An aspartate on a helix of the target, a DUF47 family protein from Archaeoglobus sp., meets three residues of the starting nanobody at once. Farther along the helix lie two leucines and an arginine, and a second helical stretch lines the site with several charged side chains.

Target sequence: MKANERLADAFSLLDLSERLLDEIETAPLGELPRIISLLKKNVRDAKALINDAEAELDNVVKESARREVEDLVIYDEWAGRNEELLKEISKINKSL

Starting nanobody: EVQLVESGGGLVQAGGSLRLSCVASGITIDKRPMAWYRQPPGNERDWVATILPYSTRYADSVKGRFTVSRDNAKNTLYLQMNSLEPEDTATYYCWDWDSNIWGQGTLVTVSS

In silico complex, binder last:
């Protein structure tokens, strides 16, 4: 299940939760435990879907950042290997 | 006008299976949040299952035994009930969240 699909289902559960809150305003007292129980379940399930979507997106971001760091390390290693050459070029330029 | 019509109820022995149908008219059920509820004799209506755009949710008492699904071509919501128990005896209702419309119900009786 993709992150965007998890978020869509979470929003549907939150929409239902808003309707359950409206129902509380006119519901008989005997119905309140049933309505509150379902409301709690819907909120918990929506939070779980959001957390799972966030974890999936966070992994994508971490992988992208890891690749960027690897590229910088490769560049830094190249620069270190060529540092002595650059210093020798600089010495030659100063004698001229 | 939105209408929901349930069918497929009947008498079944414990351990048996039934499939309930809810035919919708006036709405298109694709990706629409809908639910099944049941009312045991002499008791209040209880939530059974919800179908969301991309997933389904179940009451703990039916999880693993019941499956909700939809057939968009027939505009029909299904409840597949397996491993039925006498406690599953109830009138089962289809419900549409957006319209707040209920069906008339279909009776399921599970004998021991």
């Amino acid at each position: 299940m993709k992150a965007n699909e998890r978020l869509a289902d979470a929003f549907s559960l939150l929409d239902l939760s808003e309707r359950l809150l409206d129902e509380i305003e006119t519901a008989p007292l005997g119905e309140l435990p049933r309505i509150i129980s379902l409301l709690k379940k819907n909120v918990r399930d929506a939070k779980a879907l959001i957390n799972d979507a966030e974890a999936e997106l966070d992994n994508v971001v971490k992988e992208s950042a890891r690749r960027e760091v690897e590229d910088l390390v490769i560049y830094d290693e190249w620069a270190g290997r060529n540092e002595e050459l650059l210093k020798e070029i600089s010495k030659i330029n100063k004698s001229l | 006008e939105v209408q929901l019509v349930e069918s497929g109820g009947g008498l079944v022995q414990a351990g048996g299976s039934l499939r309930l149908s809810c035919v919708a008219s006036g709405i298109t059920i694709d990706k629409r949040p809908m639910a099944w509820y049941r009312q045991p004799p002499g008791n209040e209506r209880d939530w059974v299952a919800t179908i969301l755009p991309y997933s389904t949710r179940y009451a703990d008492s039916v999880k693993g035994r019941f499956t909700v699904s939809r057939d968009n071509a027939k505009n029909t919501l299904y409840l597949q009930m397996n491993s039925l128990e006498p406690e599953d005896t109830a009138t089962y209702y289809c419900w549409d969240w957006d319209s707040n419309i209920w069906g008339q119900g279909t009776l399921v009786t599970v004998s021991s």

Numbering runs sequentially along each chain and follows no antibody scheme. The aspartate is target Asp9, and its partners are Leu52, Tyr54 and Ser55 in the binder's CDR2 loop. CDR3 lies against target Leu16 and Arg19, while framework Trp47 rests on target Leu38 and Lys41.

All structures and outcomes here come from computation, with no laboratory measurement behind them. Each candidate makes one or more swaps in the incumbent, the best binder so far.

Problem: Binder Tyr54 lies against target Met1, Glu5, Ala8 and Asp9, Ser55 hydrogen-bonds to that aspartate, and Tyr58 grazes target Lys41. Where does Y54N+S55R+Y58R land relative to the starting design?

Solution: Far below it in the prediction, with no reliable placement on the target. Disturbing the contacts around Asp9 is a plausible cause, but the three swaps cannot be separated here.

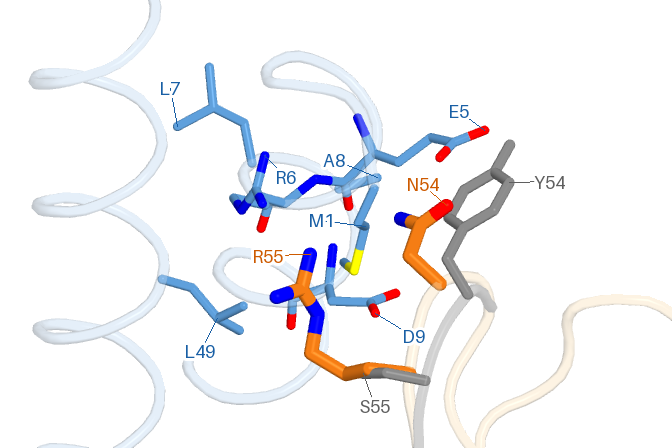
Y54N+S55R is overlaid on the earlier pose near target Met1, Glu5 and Asp9, with old side chains gray, new ones orange and target residues blue. In every panel, a dashed line is a polar contact in that particular model; the discussion ignores those that don't recur across predictions.

Problem: Pro53, in CDR2, only brushes target Asp9 and Ser12. Is P53I predicted to bind more tightly or more loosely than the incumbent?

Solution: Neither; it is expected to bind about as well and is not kept. Ile53 makes a backbone hydrogen bond to target Asp9, while binder Arg57 meets target Leu13 but nears the like charge of Lys41. These changes may offset each other.

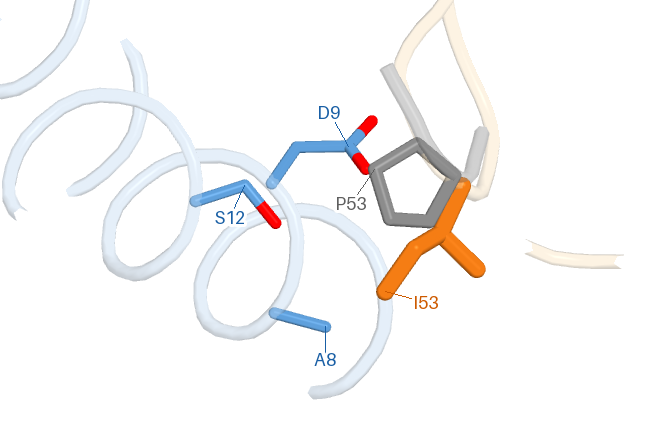
P53I is shown beside target Ala8, Asp9 and Ser12.

Problem: Binder Pro33 in CDR1 skims target Ser12, Ser55 bonds to target Asp9, and Asp98 in CDR3 skims target Arg19. True or false: P33K+S55R+D98E weakens predicted binding.

Solution: True, and by a wide margin. No dependable pose emerges. This candidate shares S55R with the first, which casts suspicion on that swap without isolating it.

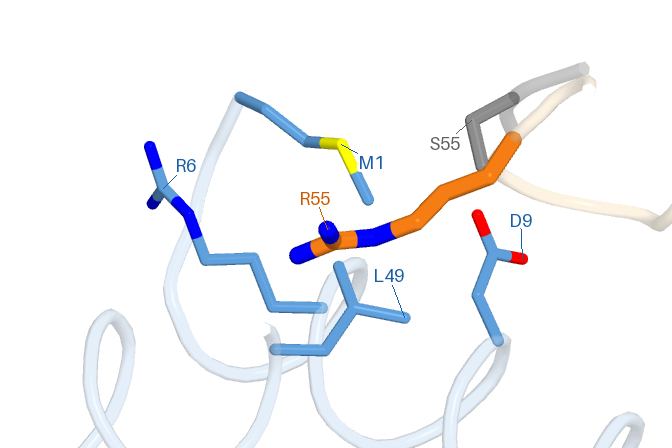
S55R is overlaid on the earlier pose near target Met1, Arg6, Asp9 and Leu49.

Problem: In CDR3, Trp95 and Trp97 both rest on target Leu16, and Trp97 has a backbone hydrogen bond to target Arg19. True or false: W95Q+W97F changes predicted binding very little.

Solution: False; predicted binding improves, and this becomes the incumbent. Gln95 has no steady contact, but Phe97 keeps the backbone bond and lies across target Asp15, Leu16 and Arg19. The smaller ring may fit the helix better, although this pair alone cannot assign the credit.

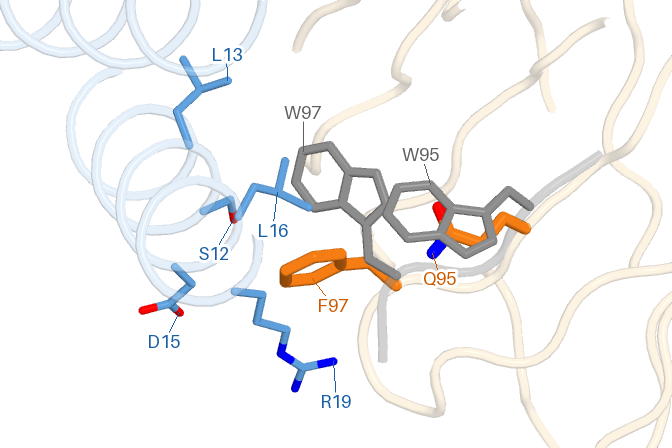
W95Q+W97F is shown with target Asp15, Leu16 and Arg19.

Problem: Arg57 in CDR2 now forms a salt bridge with target Asp45, and Asn100 in CDR3 just reaches target Arg19. How would you describe the predicted impact of R57I+N100Q?

Solution: Negligible, most likely, so the incumbent stays. Ile57 makes only glancing contacts, and Gln100 still just reaches Arg19. Binder Asp98 gains a salt bridge to that arginine, perhaps compensating for the one lost.

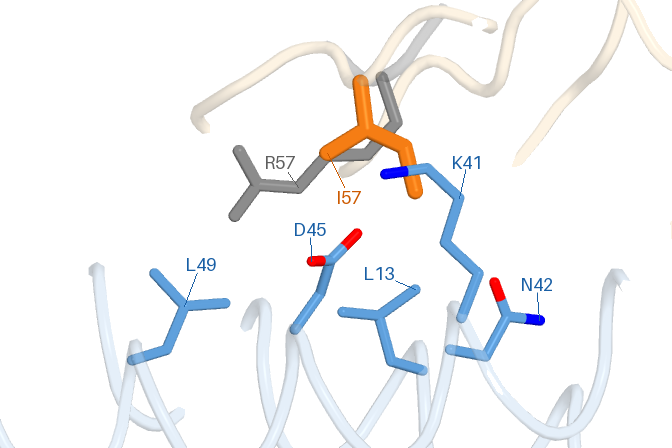
R57I is shown among target Leu13, Lys41, Asn42 and Asp45.

Problem: Binder Ser55 hydrogen-bonds to target Asp9, and binder Arg57 pairs with target Asp45. Would S55D+R57K help or hurt?

Solution: It is predicted to hurt. Asp55 keeps the backbone bond but loses the side-chain one, and it puts a negative charge beside target Asp9. Lys57 touches target Asp45 without a salt bridge. Either change could explain the decline.

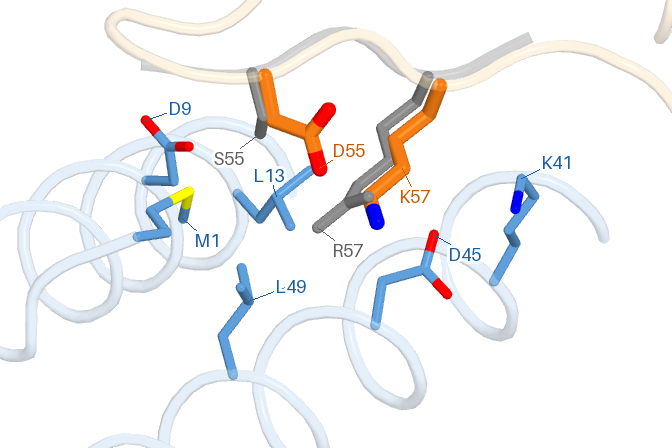
S55D+R57K is shown with target Met1, Asp9 and Asp45.

Problem: Binder Pro33 has only a faint contact with target Ser12. Where does P33V land relative to the incumbent?

Solution: Above it in the prediction, and the swap is carried forward. Val33 settles against target Leu16, probably because its branched hydrocarbon suits the leucine's nonpolar surface. At target Arg19, binder Asn100 gains packing and a hydrogen bond, while binder Asp98 loses a backbone bond.

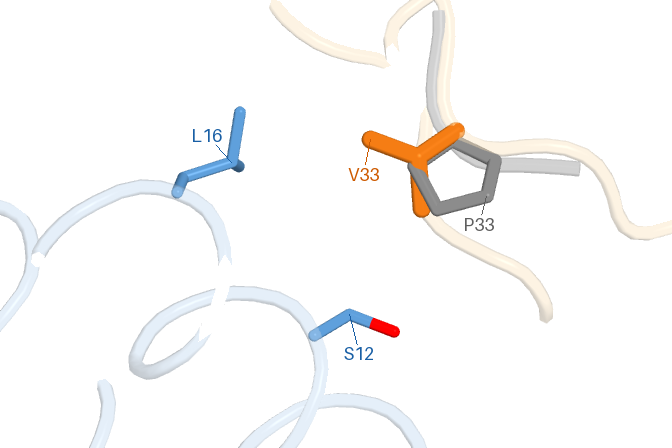
P33V is shown beside target Ser12 and Leu16.

Problem: Binder Ser55 holds target Asp9 through backbone and side-chain hydrogen bonds. Does S55R alone make modelled binding tighter or looser?

Solution: Far looser, unfortunately. Arg55 forms a salt bridge with target Asp9 and reaches target Leu49, but it also approaches the positive charge of target Arg6. That repulsion, the added bulk and the lost serine bonds probably outweigh the new pairing.

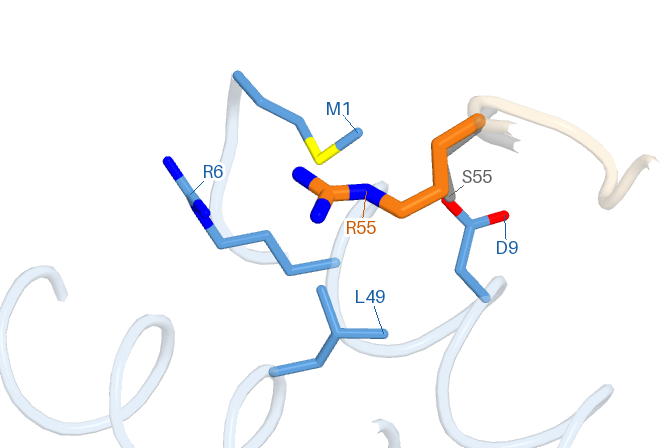
S55R is shown with target Met1, Arg6, Asp9 and Leu49.

Problem: Asp30 in CDR1 has no steady contact, and binder Arg57 now only grazes target Leu13, Asp45 and Leu49. True or false: D30S+R57Q weakens predicted binding.

Solution: False; predicted binding barely shifts, and the incumbent stays. Ser30 has no steady partner either, while Gln57 hydrogen-bonds to target Asn42 and Asp45, and binder Tyr37 meets target Arg34. The added contacts bring no evident benefit.

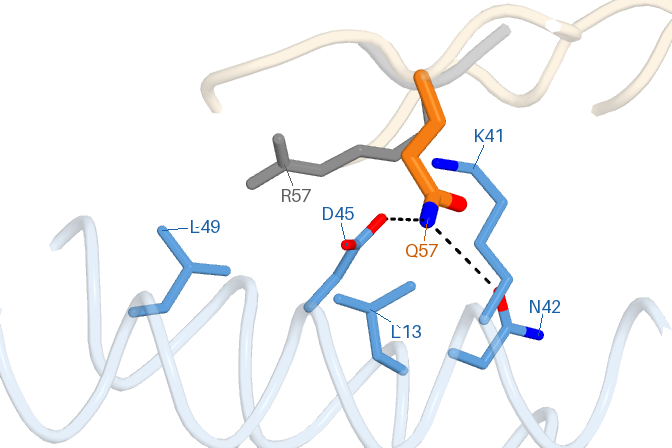
R57Q is shown near target Leu13, Asn42 and Asp45.

Problem: Binder Pro53 still lightly touches target Asp9 and Ser12. True or false: P53N changes predicted binding very little.

Solution: False; predicted binding deteriorates. Asn53 gains a backbone hydrogen bond to target Asp9 and a hydrogen bond to Ser12, so the contacts do not explain the loss. Since isoleucine is tolerated here, the cost may lie in stripping water from a polar amide.

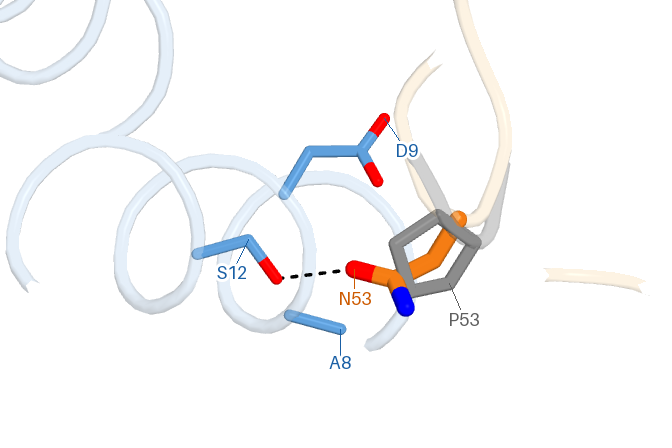
P53N is shown beside target Ala8, Asp9 and Ser12.

Problem: Binder Tyr54 covers target Glu5, Ala8 and Asp9, while binder Phe97 covers target Asp15, Leu16 and Arg19. How would you describe the predicted impact of Y54I+F97E?

Solution: Strongly negative, most likely. The pose shifts, Ile54 trades target Ala8 for Met1, and Glu97 lies on target Leu16 and Leu38 without the backbone bond to Arg19. Removing two rings and setting a charge against leucines may both contribute.

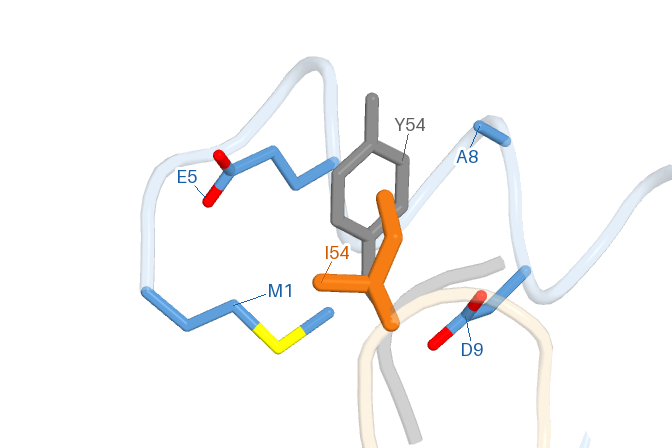
Y54I is shown with target Met1, Glu5, Ala8 and Asp9.

Problem: Neither Asp30 nor Arg32 in CDR1 touches the target steadily, and binder Arg57 only skims it around Asp45. Would D30S+R32D+R57Q help or hurt?

Solution: Hurt, according to the prediction. Gln57 again bonds to target Asn42 and Asp45, and it also leans on Lys41. Because D30S+R57Q alone is neutral, the loss points to R32D. Asp32 makes no steady contact, so the charge reversal may act indirectly, through loop shape or longer-range electrostatics.

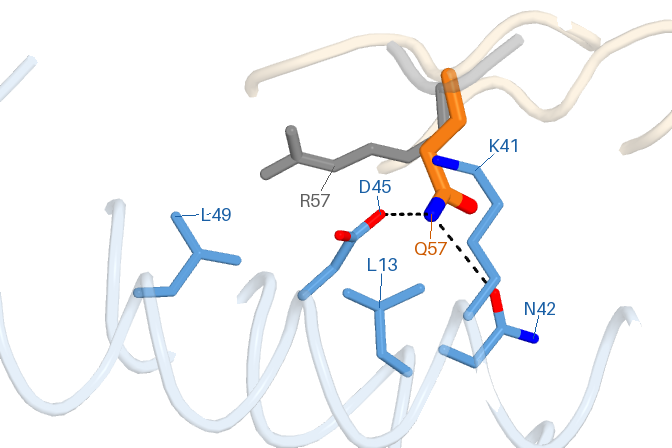
R57Q is shown near target Lys41, Asn42 and Asp45.

Problem: Binder Val33 rests on target Leu16, Arg57 brushes target Asp45, and Asn100 hydrogen-bonds to target Arg19. Where does V33A+R57Q+N100L land relative to the incumbent?

Solution: Far below it in predicted binding. Ala33 no longer reaches Leu16, Leu100 leaves Arg19 for target Glu23, and binder Phe97 loses target Asp15. Gln57 bonds to target Lys41 and Asp45. As R57Q is tolerated elsewhere, the other two swaps are the likelier causes.

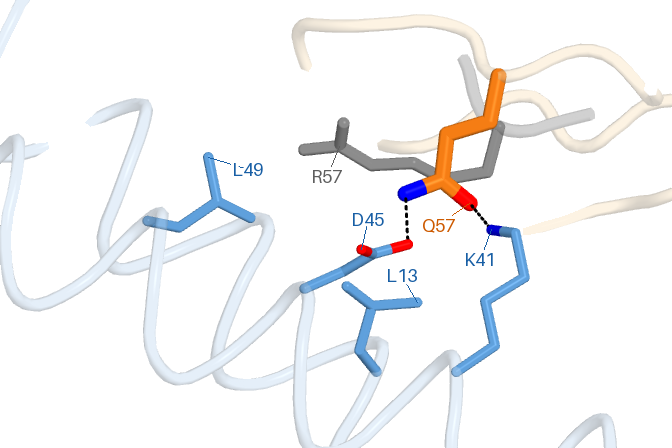
R57Q is shown near target Leu13, Lys41 and Asp45.

Problem: Binder Phe97 spans target Asp15, Leu16 and Arg19. Does F97W, which restores the original residue, make computed binding tighter or looser?

Solution: Much looser. Trp97 touches the same residues and keeps the backbone bond, but binder Asn100 loses its hold on target Arg19. The larger ring may disturb its neighbours, and the result supports W97F as the useful half of the earlier pair.

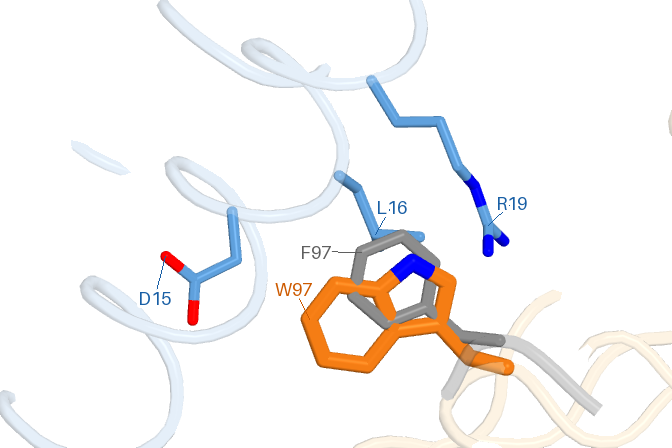
F97W is shown with target Asp15, Leu16 and Arg19.

Problem: Tyr58 in CDR2 scarcely reaches target Lys41. True or false: Y58E makes a weaker predicted binder.

Solution: False; the prediction hardly moves, and the swap is not kept. Glu58 also scarcely reaches the lysine and forms no salt bridge, suggesting that this position is too peripheral for an opposite charge to help.

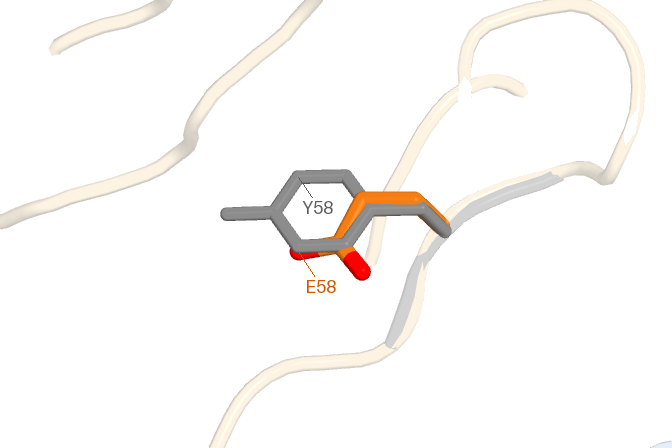
Y58E is shown with no target residue close enough to be drawn.

Problem: Binder Tyr54 and Phe97 have backbone hydrogen bonds to target Asp9 and Arg19 respectively, and binder Arg57 grazes target Asp45. True or false: Y54W+R57T+F97M changes predicted binding very little.

Solution: False; predicted binding deteriorates sharply. The binder adopts a different pose, with Trp54 on target Ala27, Pro28, Glu31 and Ile35, Thr57 on target Glu23, and Met97 on target Leu16 and Leu38. The replaced rings may help set the binder's position, but no single swap can be blamed.

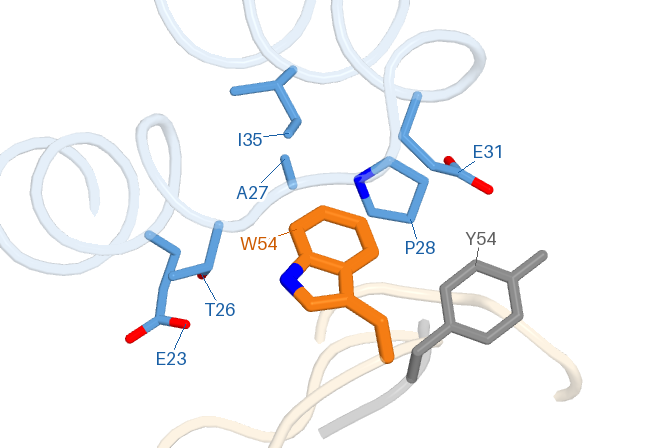
Y54W is shown near target Ala27, Pro28, Glu31 and Ile35, with the old binder overlaid on the new pose.

Problem: Binder Asp98 makes slight contact with target Arg19. How would you describe the predicted impact of D98E?

Solution: Negligible, most likely, and the incumbent stays. Glu98 keeps both the charge and the slight contact, so its extra length seems to add nothing.

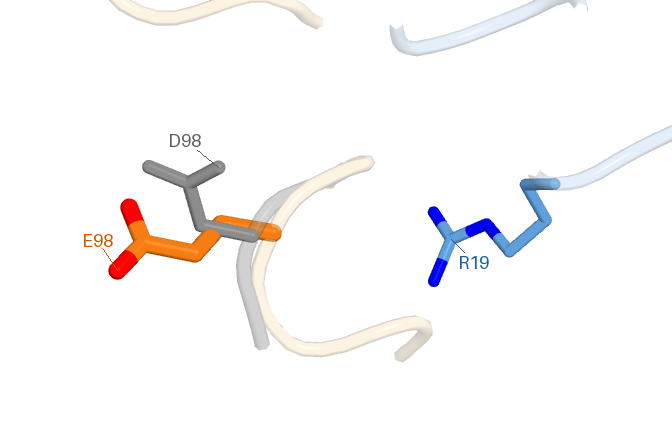
D98E is shown beside target Arg19.

Problem: Leu52 in CDR2 nestles against target Asp9 and Leu13. Would L52D help or hurt?

Solution: It is predicted to hurt badly, leaving no trustworthy pose. The likely reason is that aspartate removes nonpolar contact with target Leu13 while bringing a negative charge up to Asp9.

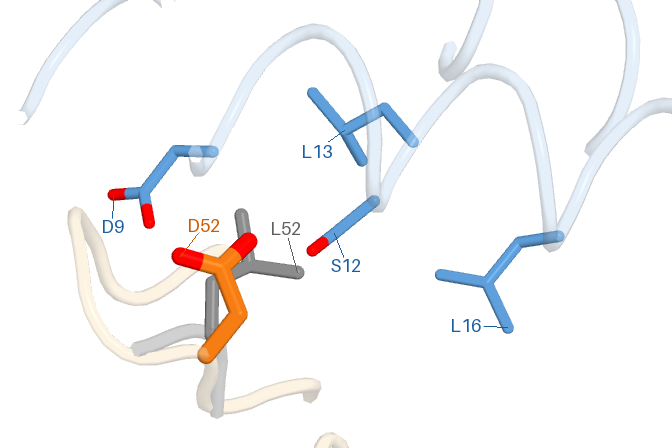
L52D is overlaid on the earlier pose near target Asp9, Ser12, Leu13 and Leu16.

Problem: Binder Asp30 has no steady partner, Arg57 skims target Leu13, Asp45 and Leu49, and Gln95 in CDR3 brushes target Arg19. Where does D30S+R57Q+Q95W land relative to the incumbent?

Solution: Above it in the prediction, so it takes over. Trp95 returns to target Leu16, and Gln57 lies on target Leu13 while bonding to Asn42 and Asp45, though binder Asn100 loses its packing against target Arg19. Since D30S+R57Q alone is neutral, Q95W makes the difference in this setting, probably by covering more of Leu16.

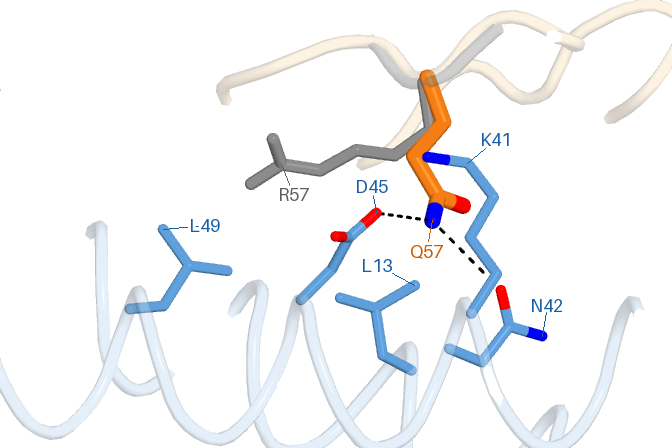
R57Q is shown among target Leu13, Lys41, Asn42 and Asp45.

That candidate is the best overall. It differs from the start by D30S+P33V+R57Q+W97F and is predicted to bind far better, with a confidently modelled interface.

Final nanobody: EVQLVESGGGLVQAGGSLRLSCVASGITISKRVMAWYRQPPGNERDWVATILPYSTQYADSVKGRFTVSRDNAKNTLYLQMNSLEPEDTATYYCWDFDSNIWGQGTLVTVSS

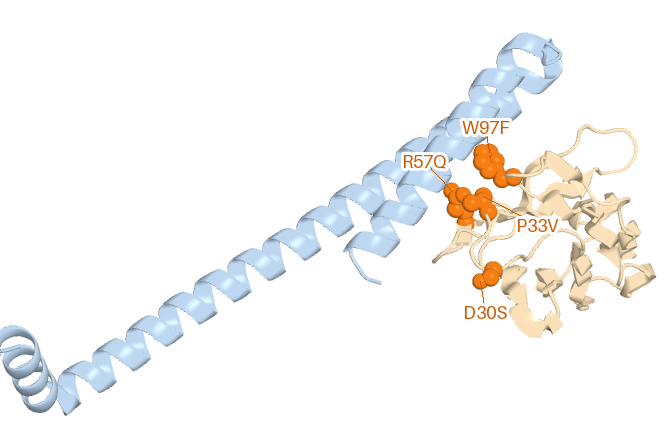
The whole final complex is shown with the target pale blue, the binder pale orange and side chains that differ from the start as orange spheres.

The predictions favor a binder that holds two patches along one target helix. Around target Asp9, they favor uncharged CDR2 residues: nonpolar Leu52, aromatic Tyr54 and small, hydrogen-bonding Ser55, with proline or isoleucine at position 53. The case for Tyr54 is less direct, since it changes only alongside other swaps. Around target Leu16 and Arg19, they favor a nonpolar cluster of binder Val33, Trp95 and Phe97, with the larger ring at 95 and the smaller at 97.

On the second helical stretch, binder Trp47 covers target Leu38 and Lys41, though no swap tests it. Binder position 57 is more forgiving, with glutamine offering hydrogen bonds to target Asn42 and Asp45, and positions 58 and 98 accept glutamate. In the binder, the predictions argue against aspartate at 32 or 52, asparagine at 53, arginine and probably aspartate at 55, and tryptophan in place of Phe97.